# Binding a strand edge and a nonpolar patch on a DUF971 protein

An exposed β-strand edge poses a problem of geometry: its backbone hydrogen bonds need a partner in precise register, while side chains must fit the surface alongside. On this target, a DUF971 domain-containing protein, that surface is largely made of small or nonpolar residues. Every structure here is predicted, and every verdict on binding is inferred from those predictions, with nothing measured.

Target sequence: MTPFDFPQAIVDHQGSGVLELTWQDGSVSRLPHAVLRASCRCAGCEQARRHGAPPQSAGDVRIAGIVPVGDKGLNLAFSDGHARGIYPWPYLHDITQSL

Starting minibinder: GLIMEIALPEPLPNGGFRLRYRFYLEDDDGRQFLRATLIAEYNRRTGRLRFFLRRFRVPAHYRSRRHRRMVDRAIRRQKRHIRRALRWLLRHYQ

Here is the predicted structure of the unmutated complex.
Amino acid sequence: MTPFDFPQAIVDHQGSGVLELTWQDGSVSRLPHAVLRASCRCAGCEQARRHGAPPQSAGDVRIAGIVPVGDKGLNLAFSDGHARGIYPWPYLHDITQSL
Amino acid sequence: GLIMEIALPEPLPNGGFRLRYRFYLEDDDGRQFLRATLIAEYNRRTGRLRFFLRRFRVPAHYRSRRHRRMVDRAIRRQKRHIRRALRWLLRHYQ
Repeated sequence: MTPFDFPQAIVDHQGSGVLELTWQDGSVSRLPHAVLRASCRCAGCEQARRHGAPPQSAGDVRIAGIVPVGDKGLNLAFSDGHARGIYPWPYLHDITQSL
Repeated sequence: GLIMEIALPEPLPNGGFRLRYRFYLEDDDGRQFLRATLIAEYNRRTGRLRFFLRRFRVPAHYRSRRHRRMVDRAIRRQKRHIRRALRWLLRHYQ
């Protein structure tokens, strides 16, 4: 019993730029691609934040790849070439709450 | 636009993976005119990647040149997604 089980469905809306996750309890997160890009926690993006240059994303950025990573979360690649970010399920929940 | 439902990657006995994308295409009015499944199977032993398209059916009045281009673009985009996903999986899973 973990609150961080992988979702029932992973649905990506390429046209509108929204990642839709249906969690095990039936609740739905709708995560804009631009928000996900800005929320990347890979080492490069964290270093950029520490130097006062947080990652910026154009509103038209799109997810270019999605890899479910076991029971941990998702690897997301973006149309700007950035592809190193791993988004744990708890973090994806946290991003939803900040919208 | 393109809507993709992404299933968990399935490991194969040959060390590769099967990736399954159920997808939908919508016209500008939001009407879905295509529903299909793109399946990719990578054989790690031989290095071969094969794609299969299932349940592919386009209604007659959506067979215009414009709609055909939308379908081709959607399939190419999904194949790019899948190749990127496979590169990641093969690097991180043995």

Target residues are always marked as such, and all others are the binder's. At the start, L2, M4 and I6 in the first strand form backbone hydrogen bonds with target Q14, D12 and I10, respectively. A helix lies across target A64, G65, V67 and V69. Each design is made from, and compared with, the best so far, called the working design.

## The first strand and the helix

Q: I3 rests on target H13, while M4 pairs with target D12 and touches target Q14. What does I3R/M4Y do?

A: Predicted binding is much weaker, and no reliable complex emerges. Added charge or bulk may disturb the strand pairing.

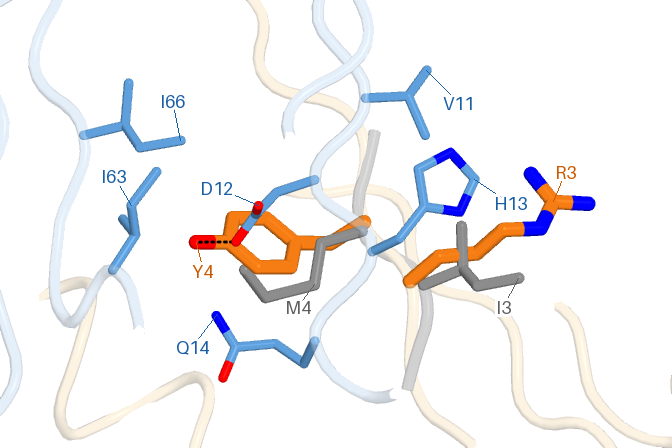
I3R/M4Y near target D12, H13 and Q14, with old side chains gray, new ones orange and target residues blue. The close-ups each come from a single predicted structure, whose polar contacts are dashed; the text follows the consensus of the predictions, so the two can differ.

Q: E5 touches target V11, and R84 touches target A77. H81 lies against target I63, A64 and G65, hydrogen-bonding to the backbone of the first two. How does E5Q/H81F/R84K fare?

A: It scores far below the working design and cannot be placed with confidence. Phenylalanine cannot make histidine's hydrogen bonds, which is one possible cause.

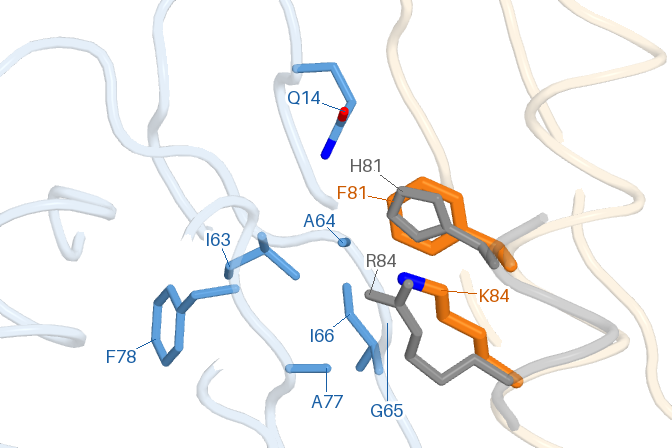
H81F/R84K beside target I63, A64, G65 and A77.

Q: I3 and E5 contact target H13 and V11, and W88 covers target V67, V69 and N75. What follows from I3S/E5I/W88H?

A: The design underperforms badly in silico. S3 and H88 gain hydrogen bonds to target H13 and N75, but position 88 loses target V69. The polar contacts may not repay the lost nonpolar surface.

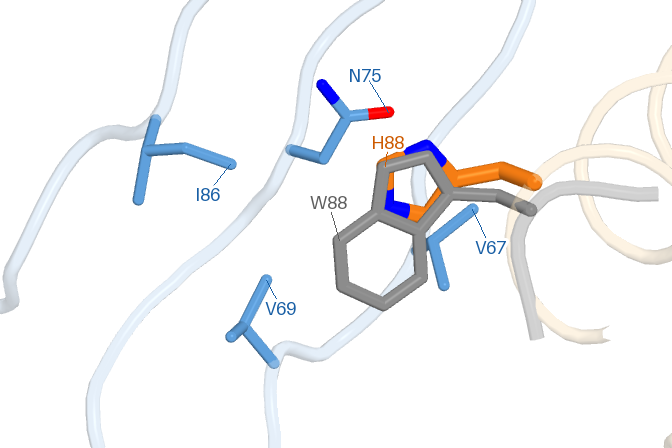
W88H with target V67, V69 and N75.

Q: G1 has no lasting contact, whereas H81 bonds to the target backbone. What about G1T/H81Y?

A: The pair is predicted to be very damaging, leaving the binding mode unresolved. Tyrosine may be too large for the histidine site, though G1T could contribute.

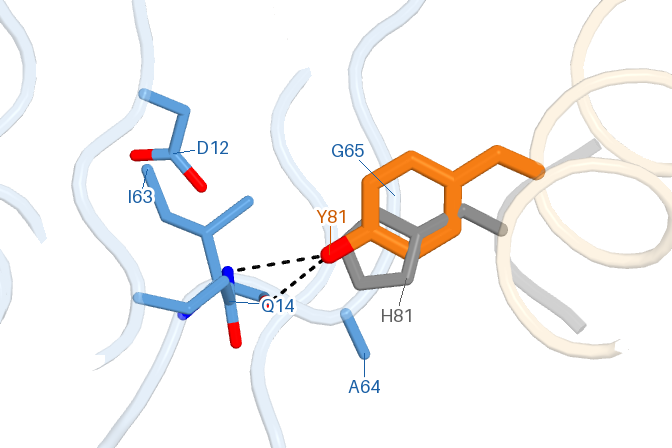
H81Y near target I63, A64 and G65.

Q: I3L/M4I keeps the residues beside target H13 and Q14 nonpolar. How does it compare?

A: It is predicted to bind much worse. I4 still pairs with target D12, and several contacts appear, but I4 loses target Q14 and H81 stops packing against target I63. The contacts do not clearly explain so large a drop.

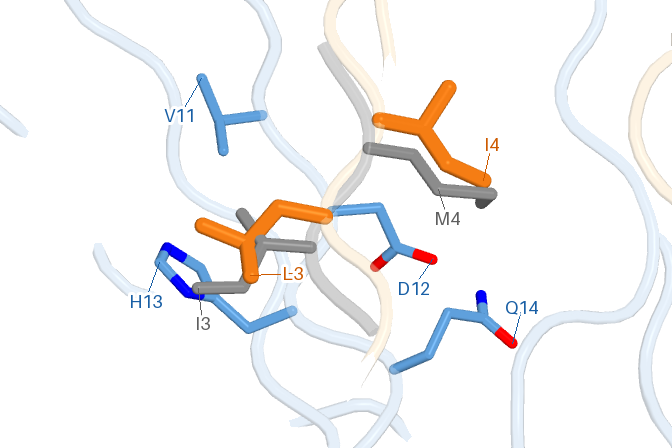
I3L/M4I alongside target V11, D12, H13 and Q14.

## The strand, its loop and the helix end

Q: I6 pairs with target I10 and touches target I66, L8 meets target F6 and P68, and Y93 bonds to the backbone of target G70. What does I6L/L8F/Y93W do?

A: It scores far lower, with no dependable pose. The nonpolar patch may be sensitive to shape, but no single mutation can be blamed.

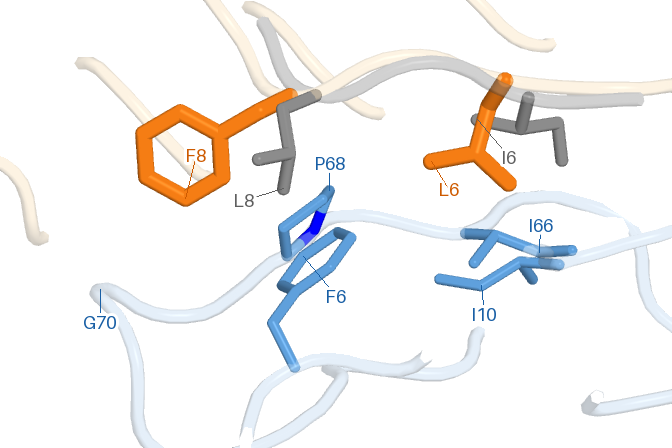
I6L/L8F among target F6, I10, I66 and P68.

Q: M4 and R77 both touch target Q14, and L8 sits against target F6 and P68. How does M4R/L8N/R77Q fare?

A: Predicted binding is far weaker, and the binder's placement is uncertain. Polar side chains at positions 4 and 8 plausibly sacrifice nonpolar packing.

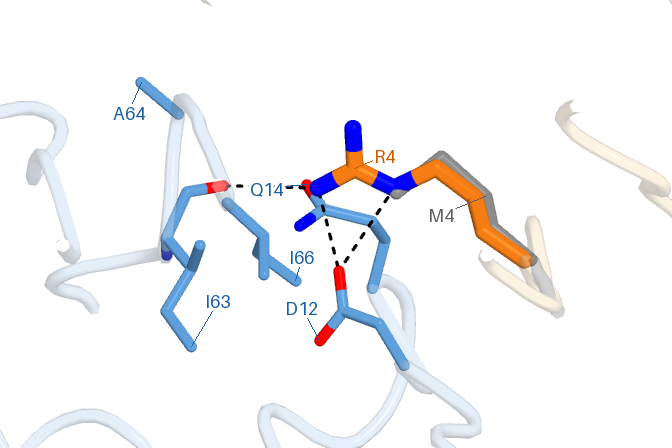
M4R near target D12, Q14 and I66.

Q: E5 leans on target V11, while Q94 has no regular partner. What is the effect of E5R/Q94R?

A: This design is predicted to bind much worse and yields no trustworthy complex. More positive charge on an arginine-rich binder may be unfavorable.

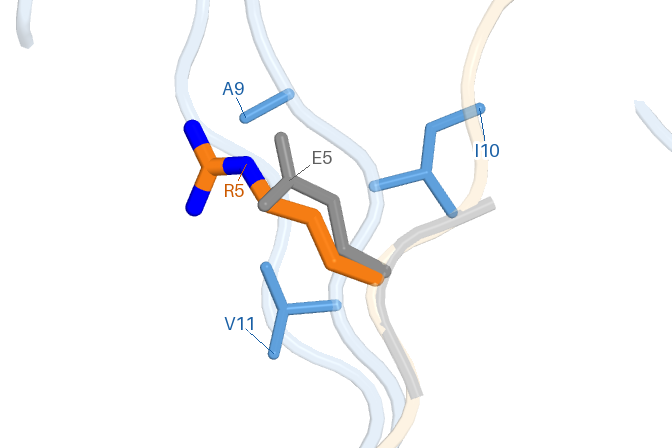
E5R beside target A9, I10 and V11.

Q: A85 grazes target I66 and V67, and Y93 bonds to target G70. What happens with A85G/Y93W?

A: Predicted binding is stronger, and this becomes the working design. The binder shifts: W93 meets target V69, M4 reaches target I66, and I6 adds packing against target I10 and P68. G85 makes no consistent contact, M4 leaves target Q14, and H81 loses some contacts with target I63 and A64. Better nonpolar packing along the strand may explain the gain, which neither mutation can claim alone.

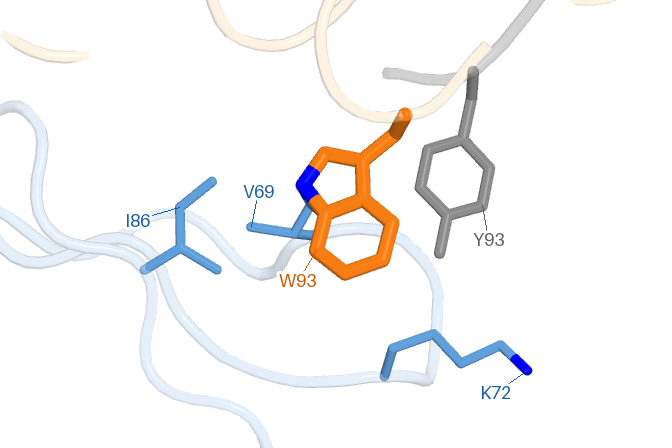
Y93W near target V69, K72 and I86, with the old binder laid onto the new pose.

Q: I3 contacts target H13, I82 brushes target V67, and W93 rests on target V69. How does I3V/I82T/W93F compare?

A: It outperforms the working design in silico and replaces it. The three new side chains touch the target only lightly, but L19, Q78 and L86 gain contacts with target P68, G65 and V67, respectively. Some contacts with target V11 and Q14 fade. The benefit may be indirect, arising from how the binder settles.

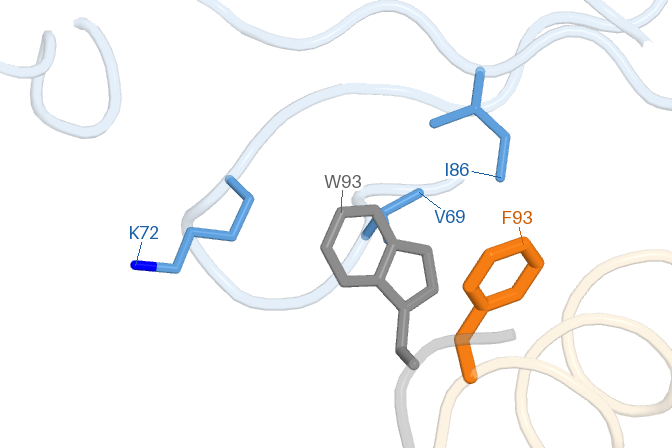
W93F with target V69, K72 and I86.

Q: L2 pairs with target Q14, and F93 skims target I86. What does L2F/F93N do?

A: It is predicted to be tolerated, scoring about the same, and is not carried forward. F2 keeps the backbone bond and adds packing against target Q14, while N93 has no steady partner. Neither side chain seems decisive here.

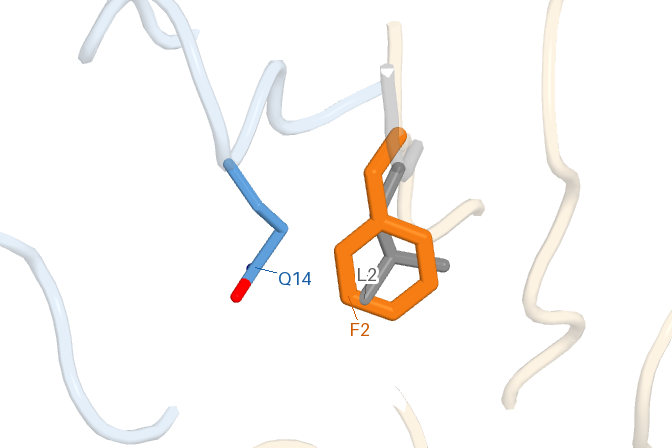
L2F beside target Q14.

## The central patch and its flanks

Q: M4 pairs with target D12 and touches target I66. Q78 meets target G65 and bonds to the backbone of target I66, while W88 now lies on target R84 and I86. What about M4Y/Q78Y/W88F?

A: It scores far below the working design. Y78 retains the hydrogen bond, but Y4 trades target I66 for packing against target D12 and Q14, and F88 loses target I86. Those nonpolar losses may be responsible.

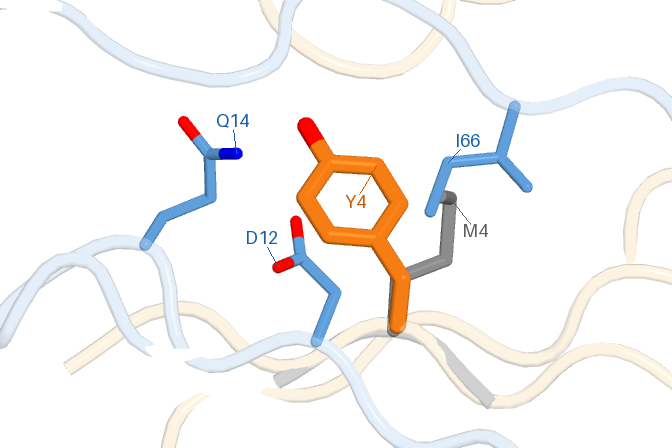
M4Y with target D12, Q14 and I66.

Q: E26 and R77 lightly touch target H13 and A64, and Q78 bonds to target I66. How does E26R/R77M/Q78L fare?

A: The combination is predicted to be highly damaging. The pose moves, M77 meets target Q14, and R26 and L78 hold no lasting contacts. M4 and L19 lose target I66 and P68. Removing the hydrogen bond at position 78 may unseat the helix.

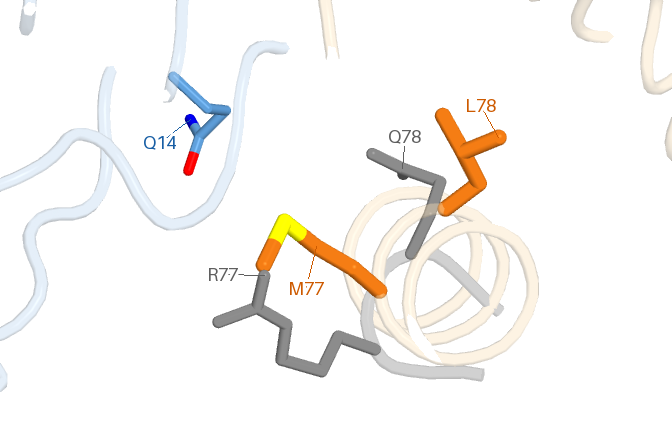
R77M/Q78L near target Q14, with the old binder superimposed on the new pose.

Q: I6 nestles among target I10, I66 and P68, and L19 also touches target P68. What follows from I6Y/L19R?

A: Predicted binding is much weaker. R19 gains a hydrogen bond to the backbone of target P68, but Y6 loses that proline and M4 loses target I66. This cluster probably suits compact aliphatic side chains better.

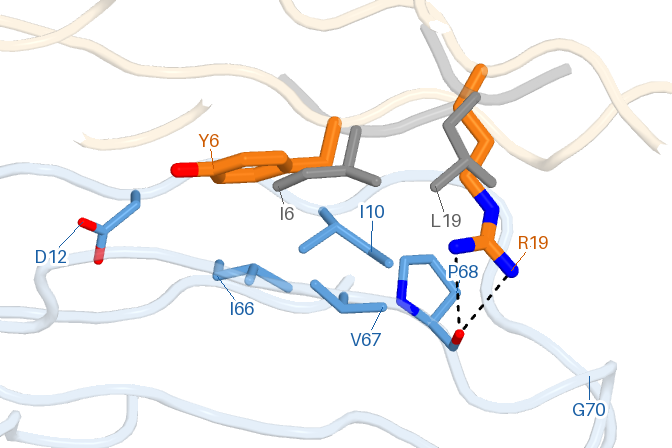
I6Y/L19R around target I10, I66 and P68.

Q: M4 and L19 contact target I66 and P68, while E5 now only brushes target I10 and V11. What does M4Y/E5R/L19M do?

A: It underperforms severely in silico. Y4 and M19 keep those partners, and R5 packs against target V11. L86 loses target V67, but the contacts otherwise offer little explanation.

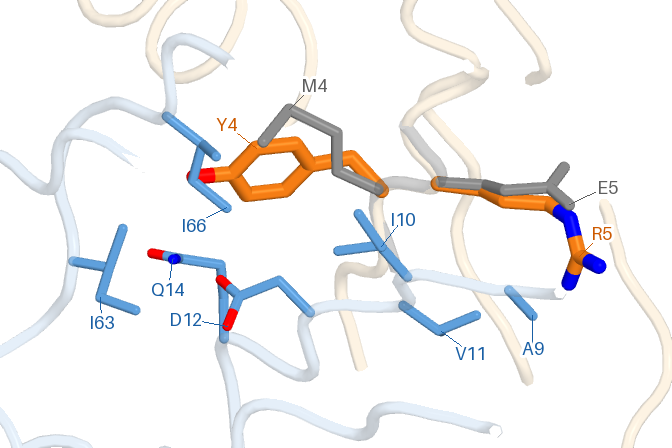
M4Y/E5R alongside target V11, D12, Q14 and I66.

Q: M4 touches target I66, and Y21 bonds to that residue's backbone. H81 now contacts target G65, I66, V67 and A77 and bonds to target N75. How does M4H/Y21V/H81L compare?

A: It is predicted to bind far worse. H4 adds a hydrogen bond to target D12 but leaves target I66, V21 loses contact, and L81 keeps only target G65 and A77. The lost central hydrogen bonds probably contribute.

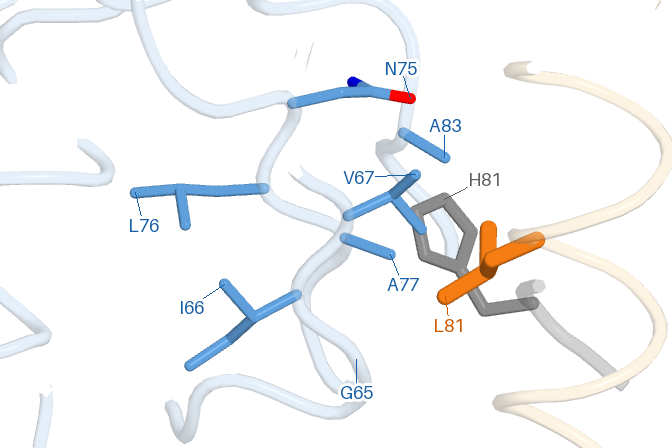
H81L among target G65, V67, N75 and A77.

Q: M4 reaches target I66, and L8 rests on target F6. What is the effect of M4W/L8Y?

A: The result scores far below the working design. W4 spreads across target D12, Q14, I63, A64 and I66, and Y8 keeps target F6. However, I6, L86 and W88 lose target P68, V67 and R84, respectively, suggesting that local bulk disturbs packing elsewhere.

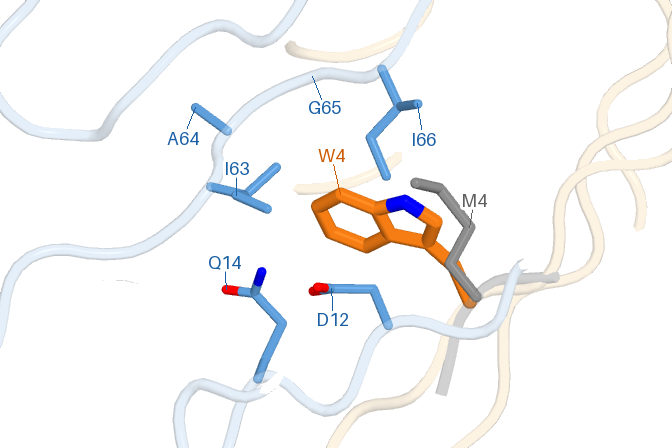
M4W against target D12, Q14, I63, A64 and I66.

Q: V3 skims target V11, D12 and H13, R77 grazes target A64, and W88 covers target R84 and I86. What happens with V3H/R77F/W88K?

A: Predicted binding is much weaker. H3 bonds to target H13 and F77 stays peripheral, while K88 loses target I86 and scarcely reaches target R84. Replacing a broad ring with a positive charge near arginine is a plausible cost.

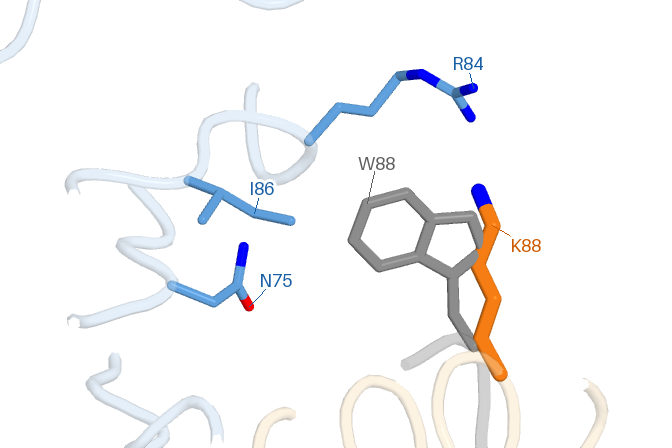
W88K near target N75, R84 and I86.

## The whole interface

The best design carries I3V/I82T/A85G/Y93F and is predicted to bind far better than the start.

Its sequence: GLVMEIALPEPLPNGGFRLRYRFYLEDDDGRQFLRATLIAEYNRRTGRLRFFLRRFRVPAHYRSRRHRRMVDRAIRRQKRHTRRGLRWLLRHFQ

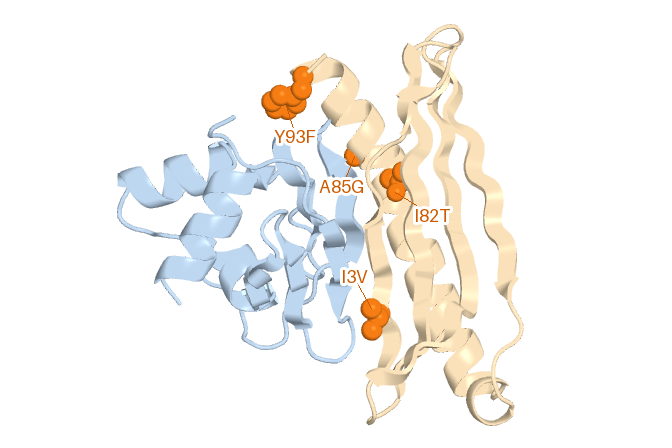
The final complex, with the target pale blue, the binder pale orange and side chains that differ from the start as orange spheres.

Because mutations always came in groups, preferences at single positions are inferences. The predictions favor a strand paired through positions 2, 4 and 6 with target Q14, D12 and I10. They favor flexible methionine at 4 and isoleucine at 6 against target I66, with nonpolar L8, P9 and L19 covering target F6 and P68.

In the center, they favor hydrogen-bonding side chains: Y21 and Q78 for the backbone of target I66, and H81 for target N75. Farther along the helix, they favor L86 and L89 over target V67, and the broad ring of W88 on target R84 and I86. Positions 2 and 93 appear more permissive.

The predictions argue against replacing M4, H81 or W88, putting aromatic rings at 6 or 8, or adding arginine to the pairing strand. New contacts seem to be worth little when the central packing is lost.